Researcher: The target is a DUF4177 domain-containing protein from Streptomycetaceae. The site spans its N-terminal helix and nearby strand and loop residues.

Target sequence: MGFLNNAKAEVATQEAKKAYQQGRQVLTFKIIEANVSHRTTGVMSGVGEQIEAIEAEGWALYNMCAAEGKALSGDRSALICLFRRR

Starting minibinder, 93 residues: SYLESARDDFFATVDGVDKGEADILDLIMVALNLLEAIQQSKTASLKRKLQVAKEAAAALTRQSEPVKDGEILKSMRKIIRDYQKTIASIENN

Predicted structure:
């Protein structure tokens, strides 16, 4: 599935550009992980594209953690990403 | 459920944009998350999916009317079209 992942990466690019132009030194970004494949291992759909989009705009991924937040029903996970200005 | 959480986040963000407290880019992201939730939910009824998709499309259309940034407007119109396709898909079943 390319459309939704590409569209989310485009939004991530715009958010990264905005934060950079505002002079922010740190960007925190939450990615909702789509867990529809039922795979125990492998590539996480859409996540890499958003991280790469943000890094292309002058940011470096510094830390990342997973959060279960509102996904107590078990449908989705959140990835909380901390970027620092390059 | 993820559908209901995504719907709640979307409409909270709509309210935030109306109040000048949220960014239109935040609205676009929650709209994409909600569309994904609608398309992928296996537990929500078709009636509920249709209701949520119609309310979201209407809210996005309203929110797009004052948008002056051409790239943002293009993105919003593309998302609205995808909501409408999803609505049509549900209605044709």
């Amino acid at each position: 599935m390319g459309f939704l992942n590409n569209a989310k990466a485009e939004v991530a690019t715009q958010e990264a550009k905005k934060a950079y132009q505002q002079g922010r030194q740190v960007l925190t970004f939450k990615i909702i992980e789509a867990n529809v494949s039922h795979r125990t291992t492998g590539v996480m759909s859409g996540v890499g594209e958003q991280i790469e989009a943000i890094e292309a705009e002058g940011w470096a991924l510094y830390n990342m953690c997973a959060a279960e937040g509102k996904a107590l029903s078990g449908d989705r996970s959140a990835l909380i990403c901390l970027f620092r200005r390059r | 459920s993820y559908l209901e959480s995504a719907r709640d986040d979307f409409f909270a963000t709509v309210d935030g944009v109306d109040k000048g407290e949220a960014d239109i880019l935040d609205l676009i992201m929650v709209a994409l998350n909600l569309l994904e939730a609608i398309q992928q939910s296996k537990t929500a009824s078709l009636k509920r999916k249709l209701q949520v998709a119609k309310e979201a499309a209407a809210a996005l259309t309203r929110q797009s009317e004052p948008v002056k940034d051409g790239e943002i407007l293009k993105s919003m119109r593309k998302i609205i079209r995808d909501y409408q396709k999803t609505i049509a898909s549900i209605e044709n079943n």

Modeller: Both the structures and the changes in binding are computed predictions, not measurements.

Researcher: Binder Tyr2 contacts target Asp75 and Arg76, and binder Gly16 has no steady partner. On binder helix 2, Leu25 rests on the target's Gln14 and Glu15, and Met29 on its Lys8 and Val11. Does binding survive Y2E/G16K/L25E/M29E intact?

Modeller: No, it is predicted to weaken sharply, with no reliable bound arrangement. Charging three largely nonpolar contacts, one beside target Glu15, is the likely cost. The start remains the current lead.

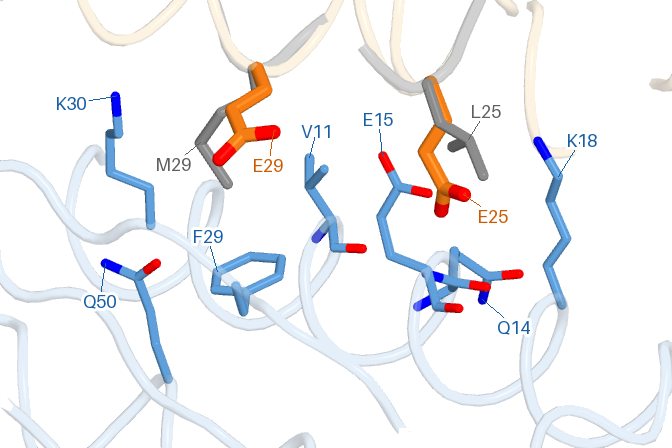
M29E and L25E laid onto the earlier pose near target Val11, Gln14 and Glu15, with old side chains gray, new ones orange and target residues blue. Only one of the repeated predictions is pictured each time, with dashes for its possible hydrogen bonds; the text goes by what most predictions agree on, which may be fewer bonds.

Researcher: Binder Tyr2 lies against target Arg76 and makes a backbone hydrogen bond with target Asp75; Asp82, on binder helix 4, meets target Phe3. Is Y2A/D82E an upgrade?

Modeller: Yes, a large predicted upgrade, and it becomes the current lead. Both positions keep their partners, while binder Leu32 gains target Phe3 and Leu4. The binder may seat better, though neither mutation can be credited alone.

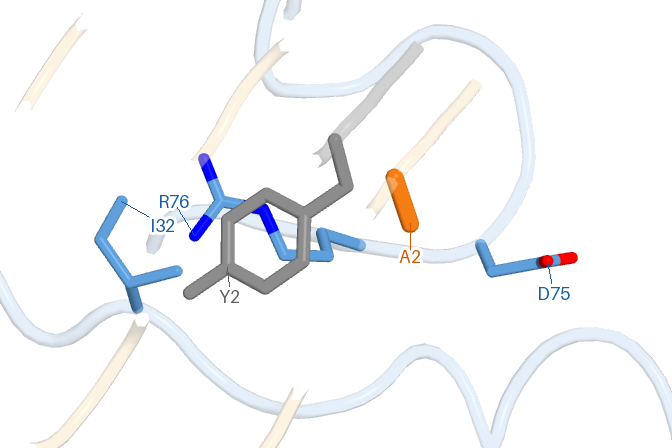
Y2A beside target Ile32, Asp75 and Arg76.

Researcher: Binder Asn33 hydrogen-bonds to target Lys8, while binder Ser5, Gln39 and Gln40 graze target Arg76, Leu4 and Ala34, respectively. Is S5E/N33I/Q39L/Q40V an improvement or a regression?

Modeller: Neither; predicted binding is on par, so the lead stays. Binder Glu5 forms a salt bridge with target Arg76, binder Ile33 meets target Ile32, and the other two remain peripheral. The gains may just offset the lost hydrogen bond.

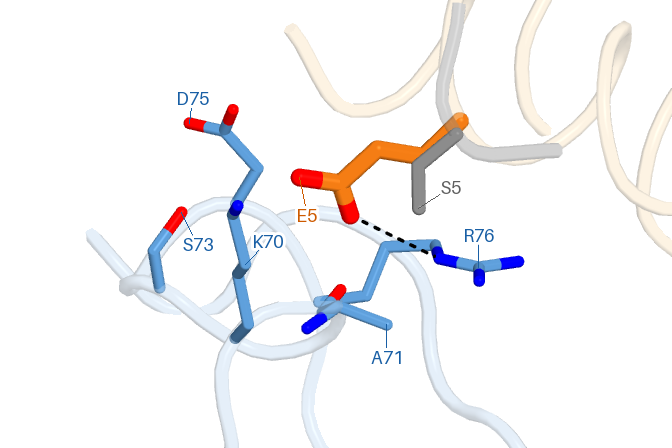
S5E near target Ser73, Asp75 and Arg76.

Researcher: Binder Ala2 touches target Asp75 and Arg76, and binder Asp26 is near target Glu15. Binder Met29 and Leu32 together cover target Phe3, Leu4, Ala7, Lys8 and Val11. Should A2I/D26E/M29Y/L32M go into affinity maturation?

Modeller: No; it seems to undermine predicted binding severely, leaving no dependable pose. A rigid ring at binder position 29 or a reshaped side chain at 32 might fit poorly against the target helix.

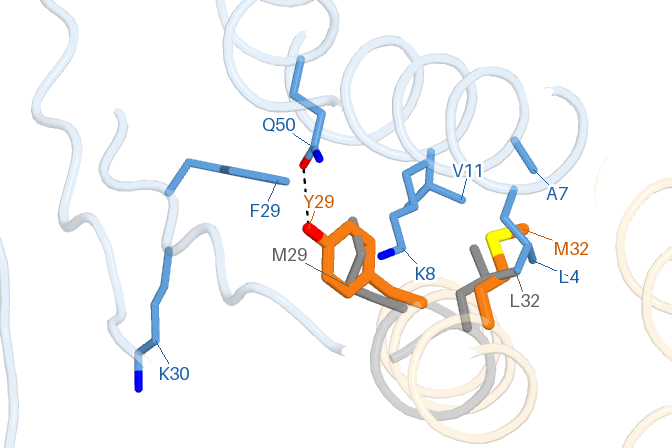
M29Y and L32M near target Leu4, Ala7, Lys8 and Val11.

Researcher: Binder Glu36 lies against target Leu4 and pairs with target Lys8; binder Gln39 skims that same leucine. Does binding survive E36I/Q39E intact?

Modeller: No, modelled binding weakens greatly, and the mutant has no convincing placement. Isoleucine cannot form the salt bridge, and a glutamate one turn along apparently does not replace it.

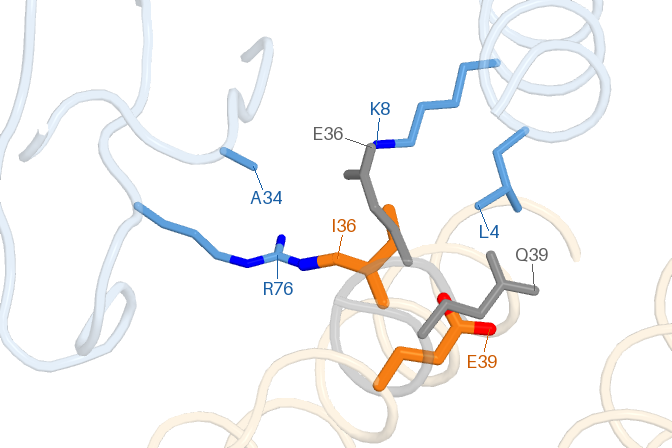
E36I and Q39E near target Leu4 and Lys8.

Researcher: Binder Ala2 sits on target Asp75 and Arg76, and binder Leu25 on target Gln14 and Glu15. Is A2Y/L25V an upgrade?

Modeller: No, a steep predicted downgrade. The tyrosine touches target Ile32 and Arg76, while the valine reaches only target Glu15. Valine may be too short to span both of leucine's partners, though its effect is not isolated.

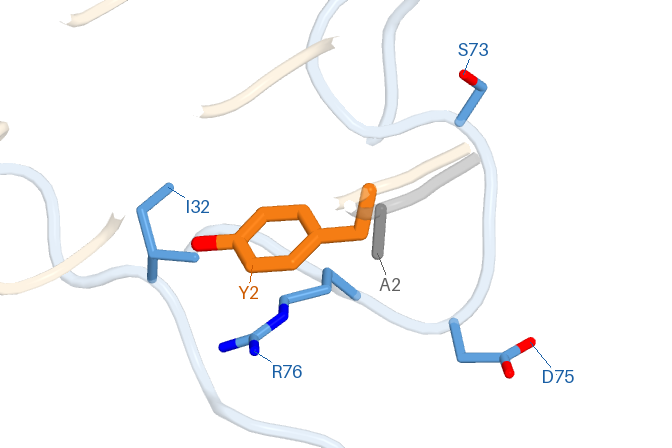
A2Y near target Ile32, Asp75 and Arg76.

Researcher: Binder Ile28 contacts target Val11, and Ser75, on binder helix 4, has no consistent partner. Is I28L/S75I an improvement or a regression?

Modeller: A predicted improvement, making it the current lead. Binder Leu28 keeps target Val11, binder Ile75 leans on target Glu10, and binder Lys78 gains a salt bridge to that glutamate. Fuller engagement of helix 4 may outweigh binder Leu32 losing target Leu4.

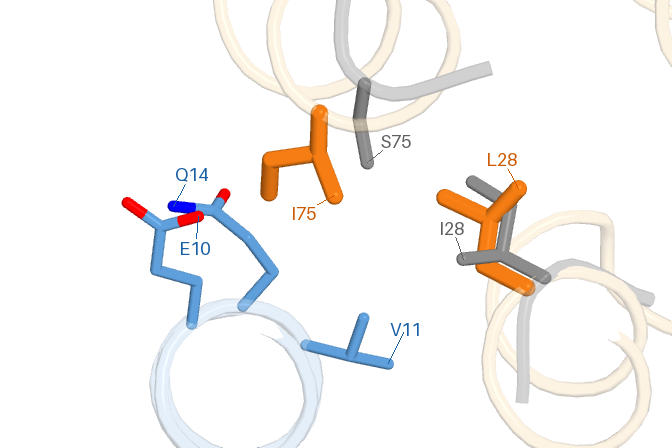
I28L and S75I beside target Glu10, Val11 and Gln14.

Researcher: Binder Ala2 now only brushes target Asn35. Binder Glu65 and Lys74 lack steady contacts, and binder Lys78 engages target Phe3 and Glu10. Should A2Y/E65K/K74R/K78A go into affinity maturation?

Modeller: Yes; it seems to boost computed binding and becomes the current lead. Binder Tyr2 nestles against target Ile32, Leu72 and Arg76, with a backbone hydrogen bond to target Ser73. Binder Arg74 takes over the bridge to target Glu10, binder Ala78 still touches target Phe3, and binder Lys65 stays uninvolved. The tyrosine's broad contact plausibly helps, but the mutations come as a set.

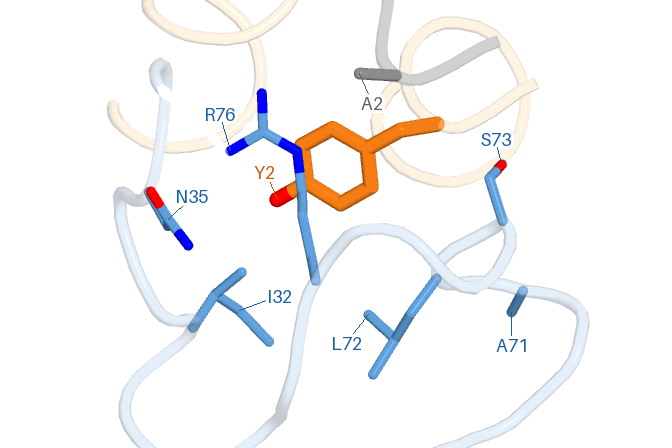
A2Y among target Ile32, Leu72, Ser73 and Arg76.

Researcher: Binder Tyr2 has those contacts, and binder Leu32 covers target Phe3, Ala7 and Lys8. Does binding survive Y2R/L32G intact?

Modeller: No, it falls steeply in the prediction. The arginine touches target Ala34 instead, and the glycine hardly reaches target Leu4. Nonpolar packing probably suffers at both spots, and glycine may also loosen the helix.

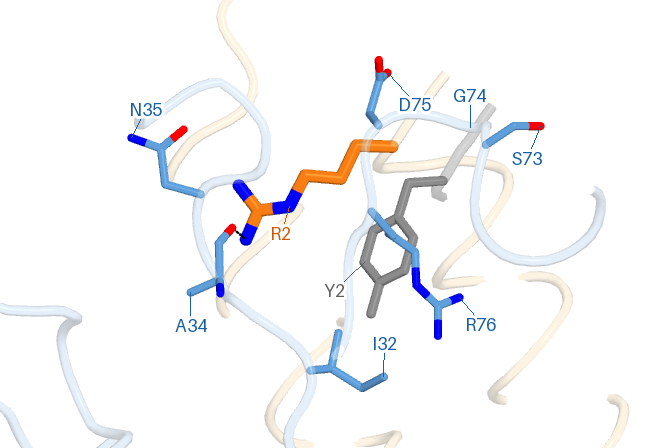
Y2R near target Ile32, Ala34 and Arg76.

Researcher: Binder Asp26 sits near the like-charged target Glu15, while binder Glu36 contacts target Leu4 and Lys8. Is D26R/E36K an upgrade?

Modeller: No, a predicted downgrade. The arginine scarcely meets target Glu15. The lysine keeps target Leu4 but puts a positive charge beside target Lys8, and binder Tyr2 loses much of its contact. Trading attraction for repulsion likely outweighs any relief at binder position 26.

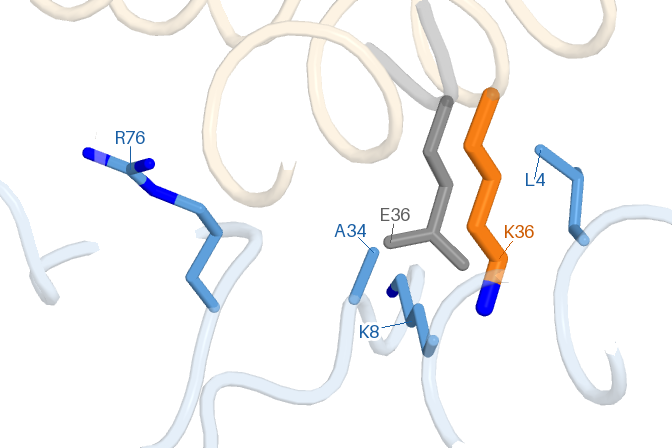
E36K beside target Leu4 and Lys8.

Researcher: Take those same two acids, plus binder Leu25 on target Gln14 and Glu15, and binder Gln39 at the edge of target Leu4. Is L25P/D26G/E36K/Q39E an improvement or a regression?

Modeller: A regression in modelled binding. The proline keeps only target Glu15, the glycine has no stable partner, and the glutamate remains marginal. The lysine touches target Leu4 without a salt bridge. That loss may contribute, as may placing proline and glycine together in a helix.

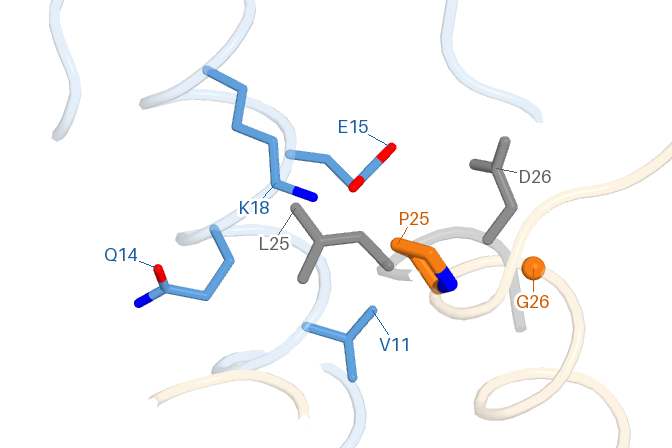
L25P and D26G near target Gln14, Glu15 and Lys18.

Researcher: Binder Met29 lies across target Lys8 and Val11, and binder Ile75 against target Glu10. Should M29L/I75Y go into affinity maturation?

Modeller: No; it is expected to undermine binding. The leucine keeps target Val11 but exchanges target Lys8 for Glu15 and Phe29, while the tyrosine adds target Gln14. Binder Arg74 loses its bridge to target Glu10, which may matter more than the added contacts.

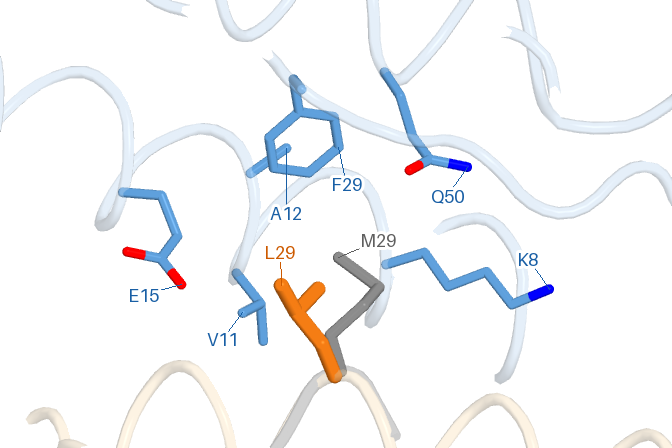
M29L near target Lys8, Val11, Glu15 and Phe29.

Researcher: Binder Leu32, Leu35 and Glu36 together cover target Phe3, Leu4, Ala7 and Lys8; binder Glu71 is near target Glu10. Does binding survive L32I/L35R/E36F/E71Q intact?

Modeller: No, predicted binding drops drastically, and no trustworthy pose emerges. Putting charge against target Leu4 while removing the partner of target Lys8 is a plausible cause.

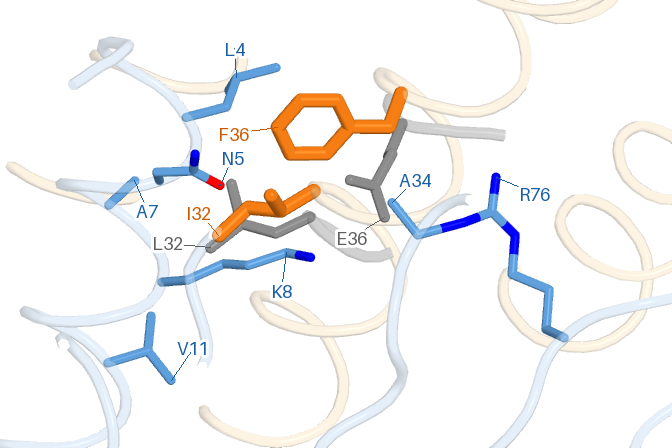
L32I and E36F near target Leu4, Ala7 and Lys8.

Researcher: Binder Leu25 contacts target Gln14 and Glu15, and binder Leu35 meets target Leu4. Binder Ala78 touches target Phe3, which binder Ile79 just grazes. Is L25S/L35V/A78F/I79L an upgrade?

Modeller: No, a major computed downgrade. The serine hydrogen-bonds to target Lys18, the valine nearly loses target Leu4, and the new leucine has no lasting contact. The phenylalanine spreads over target Phe3, Leu4 and Ala7, apparently without compensating for thinner packing along binder helix 2.

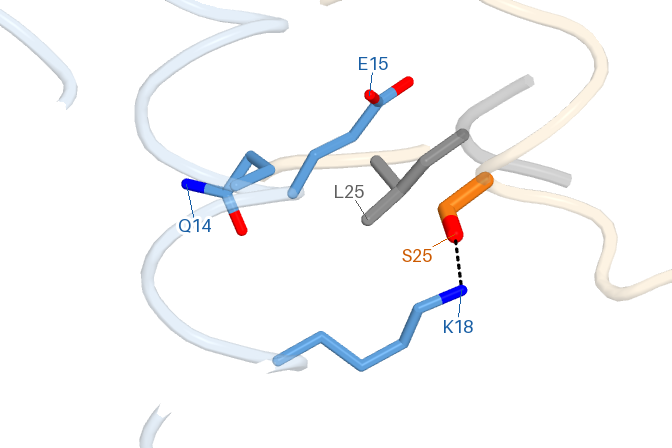
L25S beside target Gln14, Glu15 and Lys18.

Researcher: Again from binder Leu25 on target Gln14 and Glu15, and binder Ile79 skimming target Phe3, is L25R/I79K an improvement or a regression?

Modeller: A large predicted regression. The arginine lies along target Gln14 and Lys18, whose salt bridge shifts from binder Asp23 to Asp26. The new lysine only brushes target Ala7 and Val11. Positive charges may be ill suited beside a target lysine and a nonpolar patch.

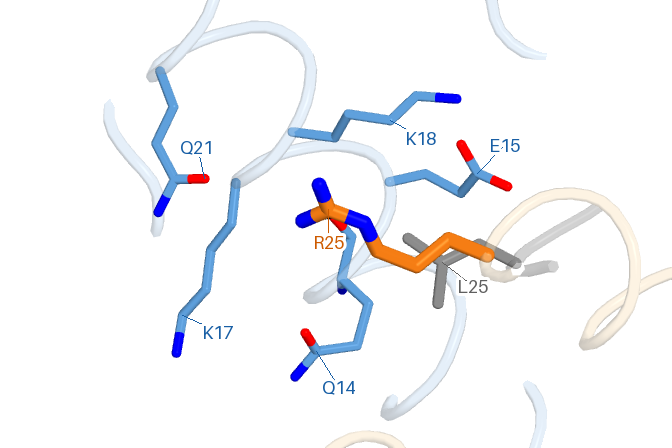
L25R near target Gln14, Glu15 and Lys18.

Researcher: Binder Tyr2 engages target Ile32, Leu72, Ser73 and Arg76, while binder Ile79 hardly meets target Phe3. Should Y2F/I79F go into affinity maturation?

Modeller: No; it seems to undermine modelled binding badly. Binder Phe79 reaches target Phe3 and Ala7, but binder Phe2 touches only target Ser73, and binder Ser5 loses target Ala71. The missing hydroxyl or the added bulk at 79 could shift the pose; the contacts cannot say which.

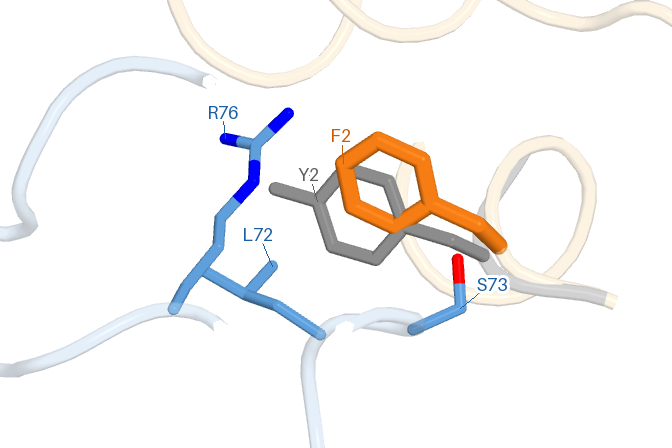
Y2F, with the old binder laid onto the new pose, near target Leu72, Ser73 and Arg76.

Researcher: In the current lead, binder Asn33 touches target Ile32, and binder Glu82 touches target Phe3. Does binding survive N33Y/E82I intact?

Modeller: No, it is predicted to weaken. The tyrosine contacts target Lys8 and Ile32, hydrogen-bonding to the latter's backbone, and the isoleucine keeps target Phe3. However, binder Tyr2 loses target Ile32 and binder Leu32 loses target Phe3, so new contacts may be displacing useful ones.

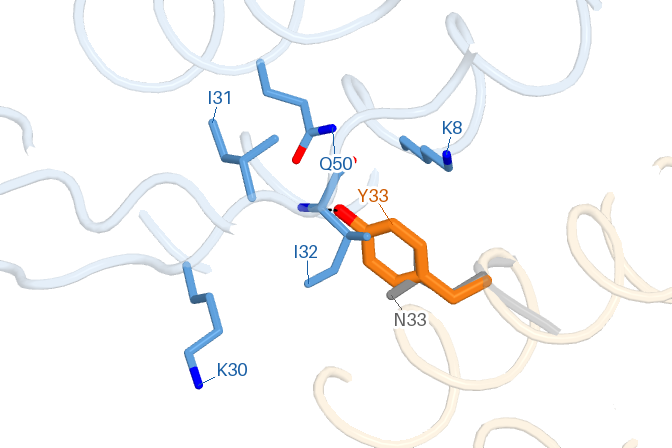
N33Y near target Lys8 and Ile32.

Researcher: Which design comes out best overall?

Modeller: The current lead, predicted to bind far better than the start. It carries I28L/E65K/K74R/S75I/K78A/D82E, with tyrosine back at position 2.

Its sequence: SYLESARDDFFATVDGVDKGEADILDLLMVALNLLEAIQQSKTASLKRKLQVAKEAAAALTRQSKPVKDGEILRIMRAIIREYQKTIASIENN

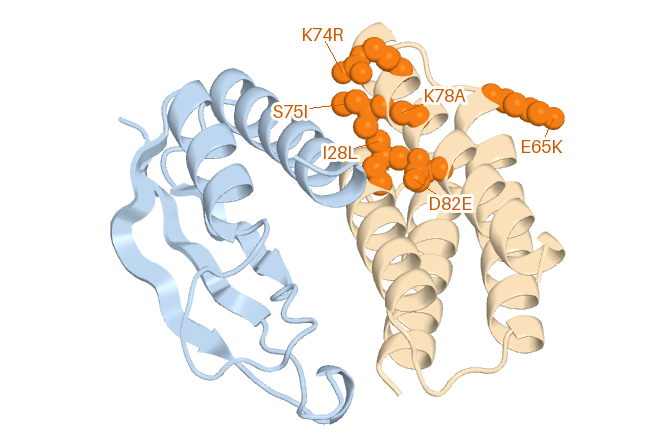
The final complex, with the target pale blue, the binder pale orange and side chains that differ from the start as orange spheres.

Researcher: What does this target want from a binder?

Modeller: The predictions favor a nonpolar stripe on binder helix 2, made of Leu25, Leu28, Met29, Leu32 and Leu35, lying along the target helix from Glu15 back to Phe3. Complementary charges border it: binder Asp23, Glu36 and Arg74 pair with target Lys18, Lys8 and Glu10, respectively. On binder helix 4, Ile75 rests on target Glu10, while small Ala78 and longer Glu82 meet target Phe3. Binder Tyr2 suits the patch around target Ile32, Leu72 and Arg76 in this design, although alanine serves in an earlier one.

Mutants that shorten or charge the stripe's leucines, or replace binder Met29 or Glu36, all have weaker predicted binding, and added aromatic contacts are no sure gain. Because every mutant combines several mutations, these preferences for individual positions remain inferences.